Antibody variants against 3-dehydroquinate dehydratase

The target is 3-dehydroquinate dehydratase from Verrucomicrobiota: MQWEFFQSNHEGALIDKIAALADAKFDGLVFNPGAFTHTSVALRDALAGAGLRTVEVHISNIYRREEFRHHSYTAAVSQAVITGLGFEGYHAAVRFLLKA

The starting antibody Fv, numbered sequentially along each chain: VH: QVQLQQSDAELVKPGASVKISCKASGYDFKYDYIHWVKQKPEQGLEWIGYIYGKDGKTKYNEKFKGKATLTADKSSSTAYMQLNSLTSEDSAVYFCKMQFPNYWGQGTTLTVSS VL: DIVMTQSQKFMSTSLGNRVSVTCKASQNVDDDLAWFQQKPGQSPKTLIYSASIRQSGVPDRFTGSGSGTDFTLTINNVQSEDLAEYFCQQDFKSPLTFGGGTKLEIK

Modelled complex:
């Protein structure tokens, strides 16, 4: 099993990494887009273009927060969304993606 | 570079209405929320409400329902706040602010004087 | 309504020192907390959002910490241009509410 970890507050860096993972033919992606969740059409398009099996993860339950946090552009191109399970959400996403 | 440019200061009589504009440049606010905030001298900041640029959906602080009406023109990236039935208590500086990214307009001073 | 309390209305410090401005929410707001700087005669400027993320262009000497109900803005190596009023705001749940502000003075 090959893992890569990447974090950036920079939208362009996230887009570039997604493209690089697709070029390297990674099998899946566990993705927490942070605030870009609610605004980034560019990340959505990058995910769609990359074609990676993606699970979107949020540490907190985004639906108990203010309404401008309820919409996710990246969810529309993700296989699944996990919200509110803390770091266990990442473990669940990994387990899901490992099921061929 | 993202900038929010608000309309000029207003001097109006009690009972009138006023419409303050907030134009975004360097950014299409279609996918963002524009907030409005009131600040009186020696008083804190009060949140008035927000409007979503894409569909014009609003949420208001209950304190300002009936006082403020928020609208937006997504084609011009301009948000508007209309204040009705003005009294001296409405005299303040009014700011617009984006949610994502967190930029503030320069403020619009409203003076309601008899 | 969520009440945001900044218990220190005024703070004085010297150039180069570290200061901490505190903000307490009356109930959990997760990390949905922003810090604003307002200099005399100017509009507010966003320093920190999501409790700890610096807005683009904000110097590294400004850091935000905390979650839930207790939040801190720390200013390291205070500079003369940091003379301002500092406000916190929760944007977790409507109505969005601001702290009362903390005025920082440089002696």
């Amino acid at each position: 099993m090959q893992w890569e970890f990447f974090q950036s507050n920079h939208e362009g860096a996230l887009i570039d990494k997604i493209a690089a993972l697709a070029d390297a033919k990674f099998d899946g992606l566990v993705f927490n887009p942070g605030a870009f969740t609610h605004t980034s059409v560019a990340l959505r398009d990058a995910l769609a273009g990359a074609g990676l099996r993606t699970v979107e993860v949020h540490i907190s339950n985004i639906y108990r927060r203010e309404e401008f946090r309820h919409h996710s552009y990246t969810a529309a191109v993700s296989q699944a969304v996990i919200t509110g399970l803390g770091f266990e959400g990442y473990h669940a996403a990994v387990r899901f993606l490992l099921k061929a | 570079q993202v900038q929010l440019q608000q309309s000029d200061a207003e001097l109006v009589k009690p009972g009138a209405s006023v419409k303050i504009s907030c134009k975004a440049s360097g950014y299409d606010f279609k996918y963002d929320y524009i907030h409005w905030v009131k600040q009186k001298p020696e008083q804190g900041l009060e949140w008035i409400g927000y409007i979503y640029g894409k569909d014009g959906k609003t949420k208001y602080n209950e304190k300002f329902k009936g006082k403020a009406t928020l609208t937006a023109d997504k084609s011009s990236s301009t948000a508007y706040m209309q204040l009705n039935s003005l009294t001296s208590e409405d005299s303040a500086v009014y700011f617009c602010k984006m949610q994502f990214p967190n930029y503030w307009g320069q403020g619009t001073t409203l003076t309601v004087s008899s | 309504d969520i009440v945001m309390t900044q218990s220190q209305k005024f703070m004085s410090t010297s150039l180069g020192n570290r200061v901490s401005v505190t903000c307490k929410a009356s109930q959990n707001v997760d990390d949905d907390l922003a810090w604003f700087q307002q200099k005399p005669g100017q509009s507010p400027k966003t320093l920190i959002y999501s409790a700890s993320i610096r807005q683009s262009g904000v110097p590294d000497r400004f850091t935000g910490s905390g979650s839930g109900t207790d939040f801190t803005l720390t200013i390291n190596n205070v500079q003369s241009e940091d003379l301002a009023e500092y406000f916190c705001q929760q944007d977790f749940k409507s109505p969005l509410t601001f702290g009362g502000g903390t005025k920082l003075e440089i002696k």

All structures and outcomes here are computed predictions, untested by experiment.

1. Light Ser94, in CDR-L3, hydrogen-bonds to target Glu66 through both backbone and side chain. With p.Ser94Lys, does the binder hold on any differently? Yes, its predicted hold is far weaker, and no reliable pose emerges. Lysine complements glutamate's charge but is probably too long for this close fit.

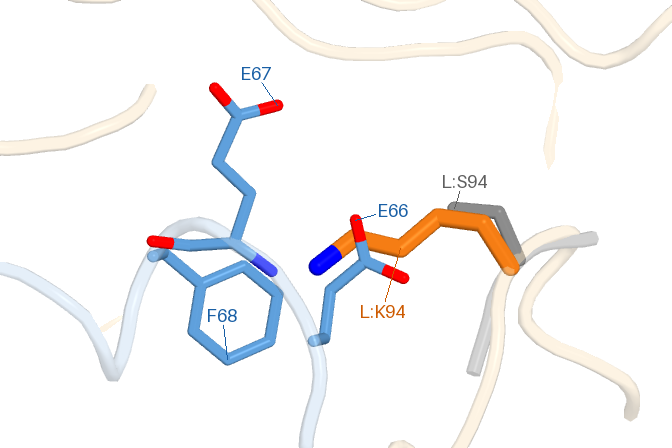
Light p.Ser94Lys laid onto the earlier pose near target Glu66, Glu67 and Phe68, with the old side chain gray, the new orange and target residues blue. These views use one predicted model apiece and draw its polar contacts as dashes; the text follows the consensus of the predictions, so the two can differ.

2. Heavy Tyr50 hydrogen-bonds to target Glu66 and lies against Phe68; light Asp30 forms a salt bridge with target Arg64. Is there any penalty from heavy p.Tyr50His with light p.Asp30Asn? Yes, a large predicted one, with placement uncertain. Histidine's shorter reach or asparagine's missing charge could be responsible.

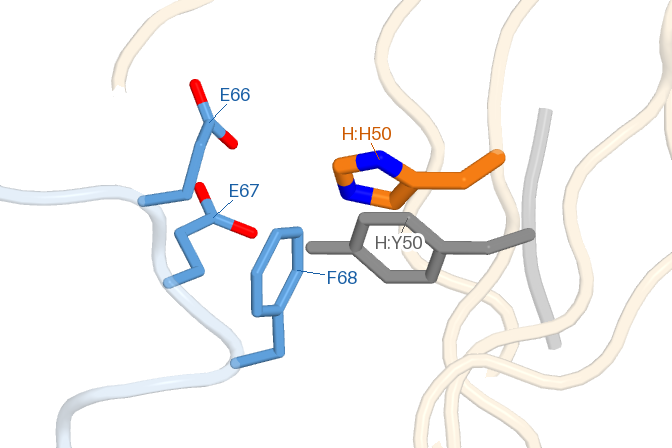
Heavy p.Tyr50His near target Glu66, Glu67 and Phe68.

3. Light Asp91 touches target Phe68 and holds Arg69 by a salt bridge and backbone hydrogen bond; light Ser94 bonds to target Glu66. Do p.Asp91Glu and p.Ser94Ala together do anything to binding? Yes, they weaken it in the model, leaving the pose unresolved. The longer acid may sit poorly, or the lost hydroxyl may matter.

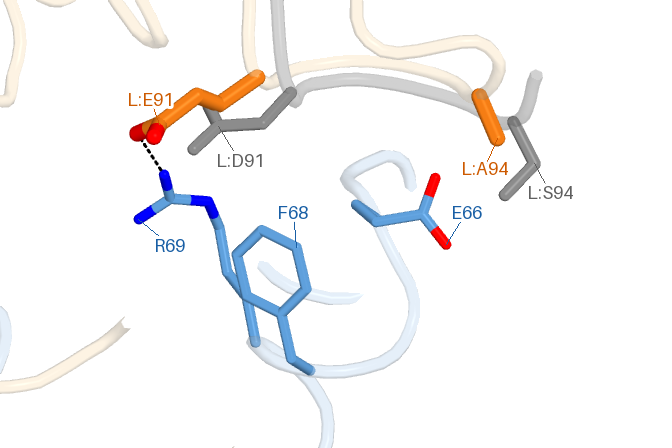
Light p.Asp91Glu and p.Ser94Ala near target Glu66, Phe68 and Arg69.

4. Would you expect light p.Ser94Thr, at the serine bonded to target Glu66, to help engagement? No, it is predicted to hinder it, and no dependable pose is found. Threonine keeps a hydroxyl but adds a methyl branch, suggesting that serine's small size matters too.

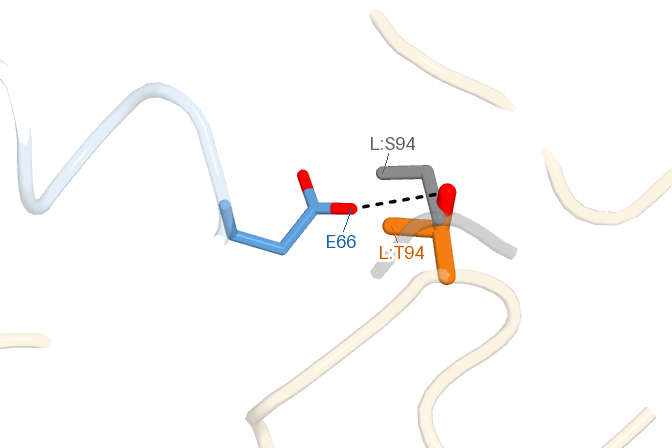
Light p.Ser94Thr near target Glu66.

5. Heavy Tyr33, in CDR-H1, touches target Phe68; heavy Phe100, in CDR-H3, meets target Ala35, His38, Thr39 and Phe68. Does p.Tyr33Trp with p.Phe100His raise binding? It does, by prediction, and both enter the working design. Trp33 spans target His38, Thr39 and Phe68, while His100 meets Ala35 and Phe36. Light Leu96 gains contact with target Glu66, and light Asp91 leaves Phe68. The larger indole may fill space the smaller histidine vacates, though neither replacement can be credited alone.

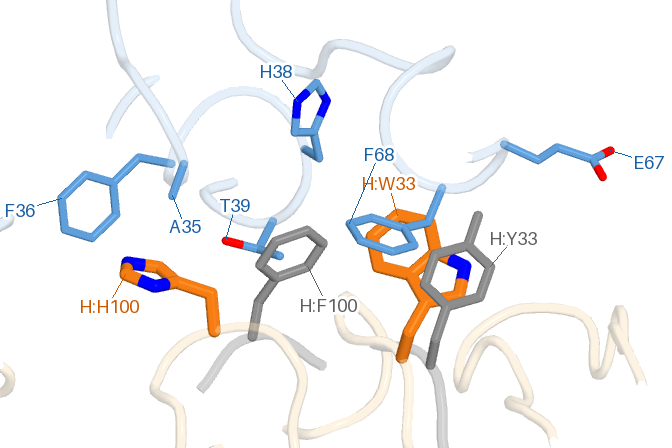
Heavy p.Tyr33Trp and p.Phe100His near target Ala35, Phe36, His38, Thr39 and Phe68.

6. Light Ser56, in CDR-L2, has no steady target contact. How should p.Ser56Gln compare with the working design? Predicted binding is comparable, so serine stays. Glutamine only grazes target His10, apparently too lightly to matter.

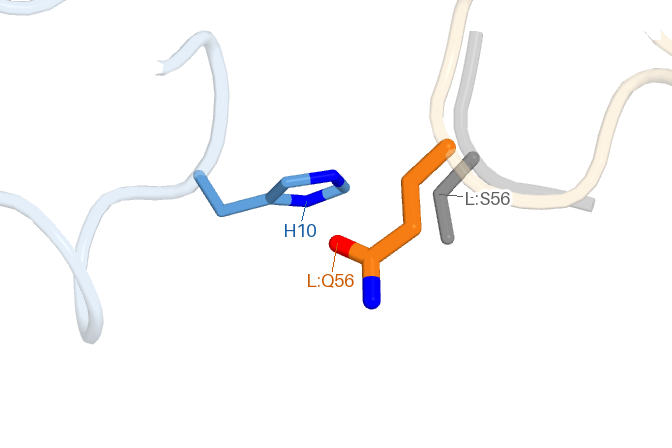
Light p.Ser56Gln near target His10.

7. Light Asp91 pairs with target Arg69; light Phe92 rests against target Arg64 and Arg65 and bonds backbone to backbone with Glu66. Do p.Asp91Gly and p.Phe92Tyr change the binder's hold? Yes, the modelled hold is much weaker. Tyr92 preserves phenylalanine's contacts, but Gly91 only brushes target Glu66 and Arg69. Nearby, light Asp31 gains a salt bridge to target Arg65 while light Asp30 loses its bridge to Arg64. Removing the acid at 91 is the likelier cause, although it is not isolated.

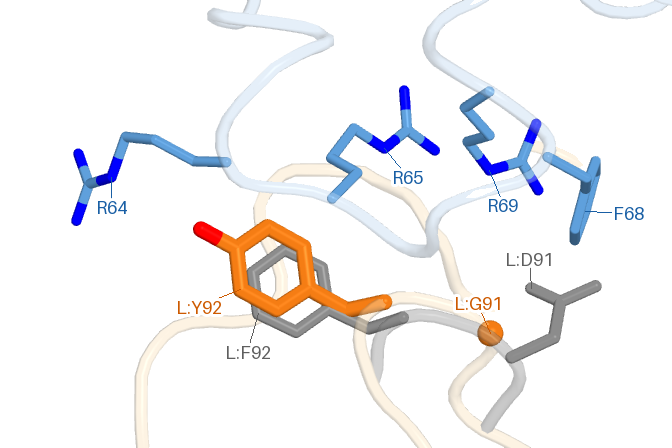
Light p.Asp91Gly and p.Phe92Tyr near target Arg64, Arg65, Phe68 and Arg69.

8. Light Asp32, in CDR-L1, bridges target Arg65 and Arg69, while light Phe92 lies against target Arg64 and Arg65. Is there a penalty from p.Asp32Tyr with p.Phe92Ile? Yes, a severe one is predicted, without a trustworthy pose. The pair removes a negative charge and a flat ring, both good partners for arginine.

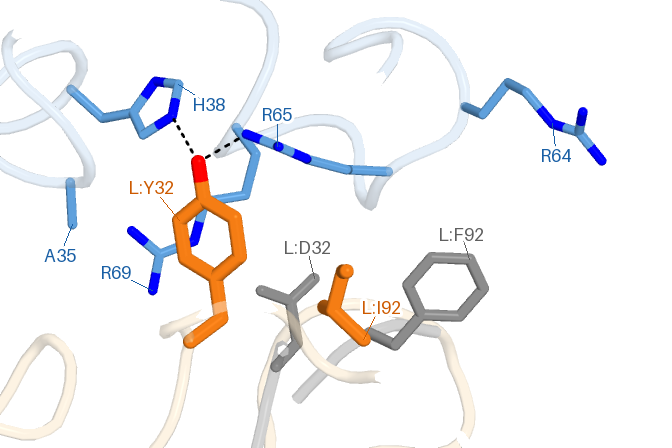
Light p.Asp32Tyr and p.Phe92Ile near target Arg64, Arg65 and Arg69.

9. Heavy Lys57, in CDR-H2, forms a salt bridge with target Glu67. Does p.Lys57Arg do anything to binding? Not really; it is computed as neutral, and lysine stays. Arginine makes no lasting contact, so this bridge seems dispensable.

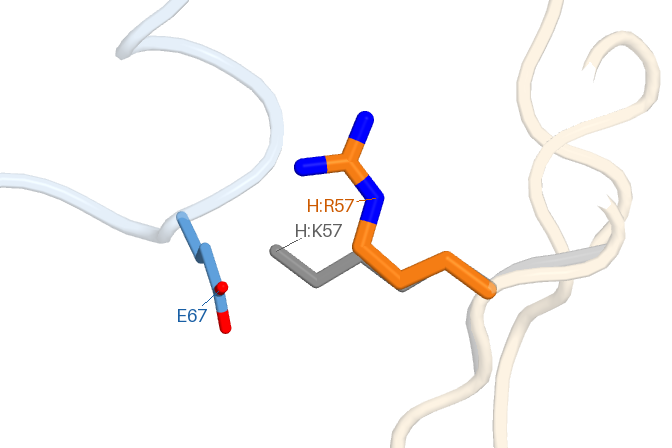
Heavy p.Lys57Arg near target Glu67.

10. Heavy Tyr50 bonds to target Glu66, and both it and heavy Gln99 touch target Phe68. Would you expect p.Tyr50His with p.Gln99Leu to help engagement? No, predicted engagement falls sharply and the pose is uncertain. Both variants carrying His50 fare badly, which implicates the loss of tyrosine, but each includes another replacement.

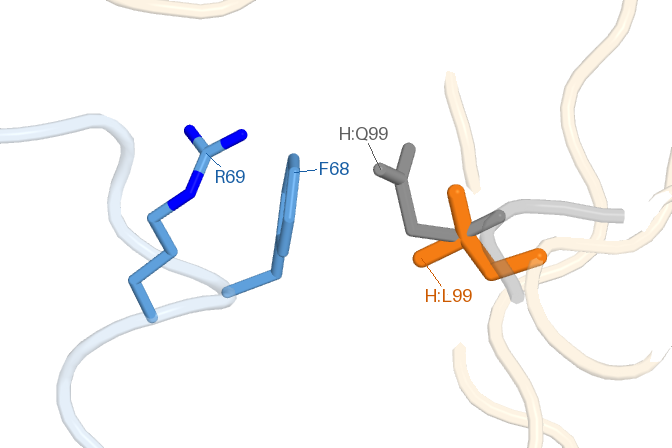
Heavy p.Gln99Leu laid onto the earlier pose near target Phe68 and Arg69.

11. Heavy Tyr31, in CDR-H1, now rests against target Val41 and Tyr73. Does p.Tyr31Ser raise binding? It does in the model, and it joins the working design. Serine still touches target Tyr73 and adds a hydrogen bond to the Thr39 backbone. A short polar side chain probably lets the loop approach this helix more closely.

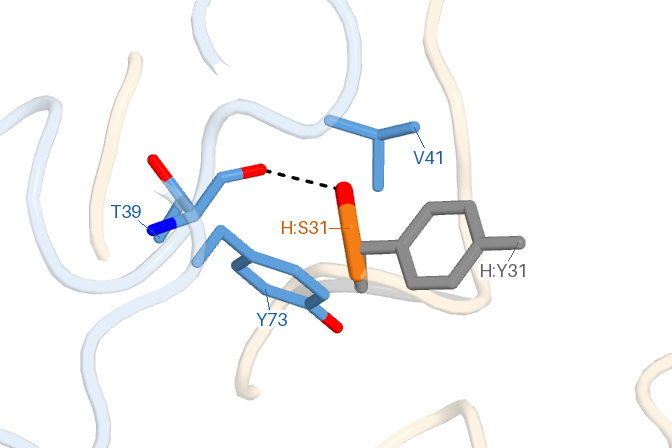
Heavy p.Tyr31Ser near target Thr39, Val41 and Tyr73.

12. Light Leu96, in CDR-L3, touches target Glu66. How should p.Leu96Phe compare with the working design? Binding is likely impaired, by prediction. The ring reaches target Phe68 as well as Glu66, but heavy Tyr50 and the light Ser94 side chain lose their hydrogen bonds to Glu66. Extra bulk seems to disrupt that polar network.

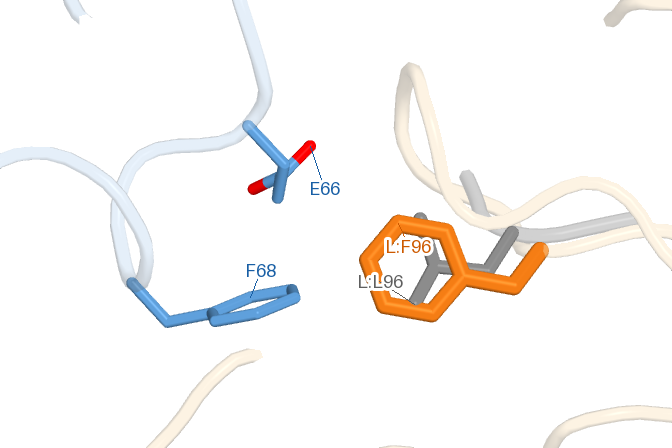
Light p.Leu96Phe near target Glu66 and Phe68.

13. Heavy Tyr52, in CDR-H2, hydrogen-bonds to target Tyr73. With p.Tyr52Trp, does the binder hold on differently? Yes, it is predicted to hold better, and the working design takes it up. Tryptophan keeps that bond and reaches target His71. The heavy Ser31 backbone also gains a hydrogen bond to target Tyr73, and heavy Trp33 gains one to the target His38 backbone. The broader ring may seat the neighboring loop better too.

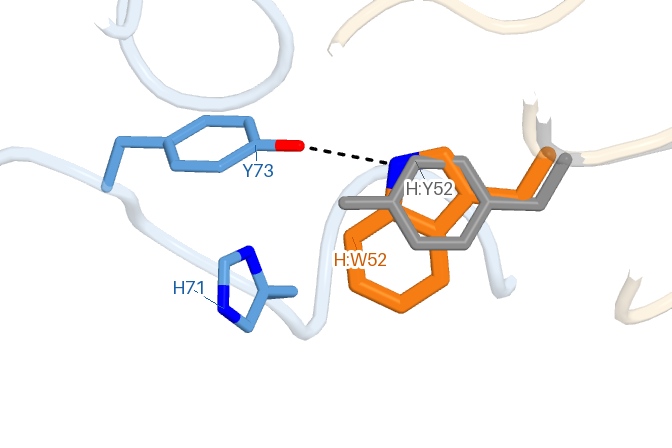
Heavy p.Tyr52Trp near target His71 and Tyr73.

14. Light Leu33 has no steady target contact, and light Ser56 just skims target His10. Is there a penalty from p.Leu33Val with p.Ser56Gln? None is predicted, and no bonus either, so neither is kept. Val33 stays out of contact; Gln56 settles against His10, apparently adding little.

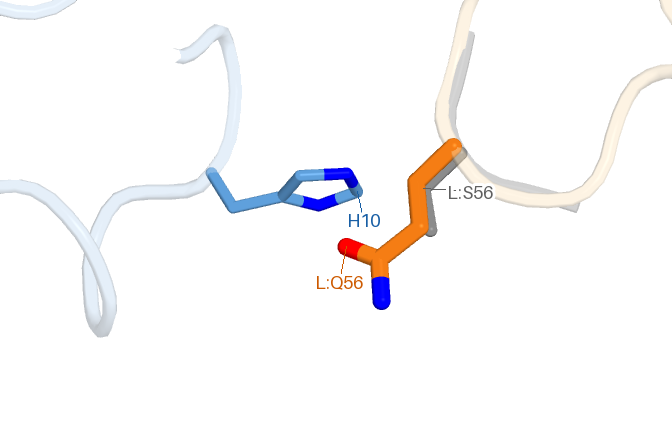
Light p.Ser56Gln near target His10.

15. Heavy Asp32, in CDR-H1, touches target Thr39. Does p.Asp32Gln do anything to binding? Not really, according to the model, and aspartate stays. Glutamine keeps the contact, suggesting charge is unnecessary here. Heavy Tyr27 gains target Glu11, and heavy Ser31 lies against target Thr39 but loses its backbone bond to Tyr73; these shifts may cancel.

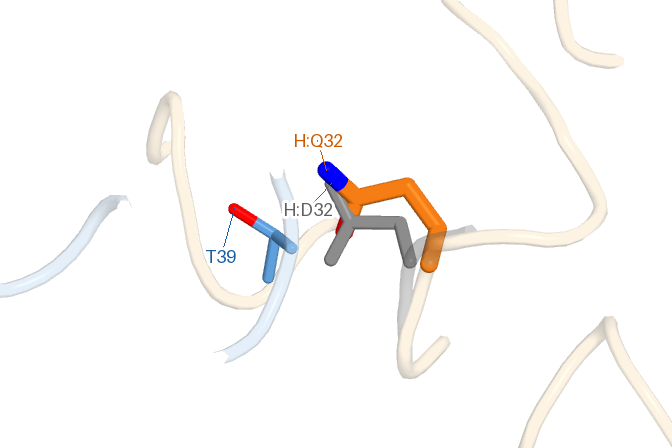
Heavy p.Asp32Gln near target Thr39.

16. Heavy Trp33 lies against target Phe68 and hydrogen-bonds to the target His38 backbone. Would you expect p.Trp33Met to help engagement? No, it is predicted to hinder it greatly. Methionine still touches Phe68 but lacks the indole NH for that bond. Heavy Trp52 trades its target His71 and Tyr73 contacts for Phe68, suggesting that Trp33 also positions its neighbor.

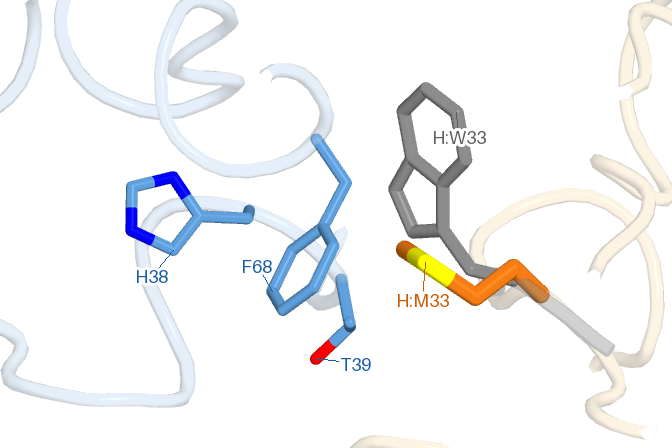
Heavy p.Trp33Met near target His38, Thr39 and Phe68.

17. Light Ser56 makes only glancing contact with target His10. Does p.Ser56Gln alone raise binding in the current working design? It doesn't; predicted binding is flat, and serine stays. Glutamine rests against His10, but this contact again seems to contribute little.

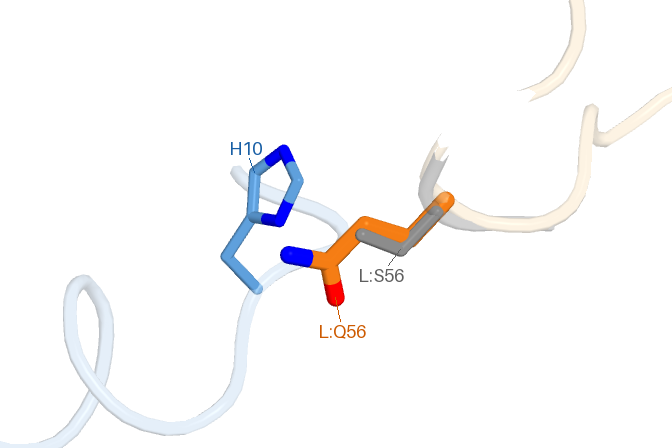
Light p.Ser56Gln beside target His10.

The best design carries heavy p.Tyr31Ser, p.Tyr33Trp, p.Tyr52Trp and p.Phe100His, with the light chain unchanged. It is predicted to bind far better than the start, with a confidently modelled interface: VH: QVQLQQSDAELVKPGASVKISCKASGYDFKSDWIHWVKQKPEQGLEWIGYIWGKDGKTKYNEKFKGKATLTADKSSSTAYMQLNSLTSEDSAVYFCKMQHPNYWGQGTTLTVSS VL: DIVMTQSQKFMSTSLGNRVSVTCKASQNVDDDLAWFQQKPGQSPKTLIYSASIRQSGVPDRFTGSGSGTDFTLTINNVQSEDLAEYFCQQDFKSPLTFGGGTKLEIK

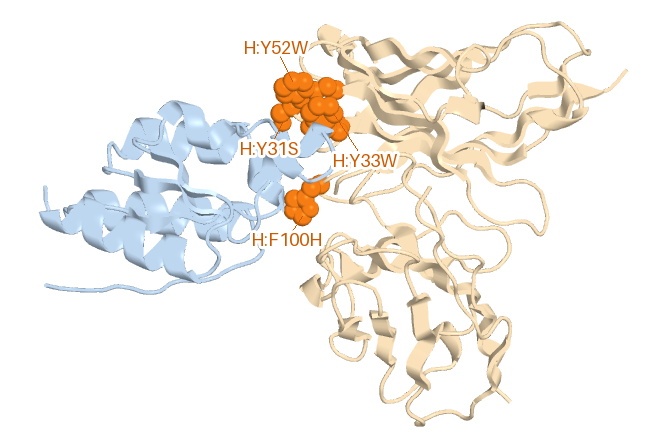
The final complex, with the target pale blue, the binder pale orange and side chains differing from the start as orange spheres.

The predictions favor a close polar fit around target Glu66, with a small hydroxyl at light 94, tyrosine at heavy 50 and leucine rather than phenylalanine at light 96. Heavy Lys59 supplies a countercharge there. Target Arg65 and Arg69 appear to want aspartates at light 32 and 91, with an aromatic ring at light 92, though that evidence comes from paired replacements.

Across target His38, Phe68, His71 and Tyr73, the predictions favor tryptophans at heavy 33 and 52, which combine broad surfaces with hydrogen bonding. A small serine at heavy 31 suits target Thr39, and heavy His100 fits beside target Ala35 and Phe36, though it is never tested alone. The replacements tried at heavy 32 and 57 and light 33 and 56 make little predicted difference. The changes to avoid are crowding target Glu66, removing the acids facing target Arg69 and replacing the indole at heavy 33 with a flexible hydrophobic chain.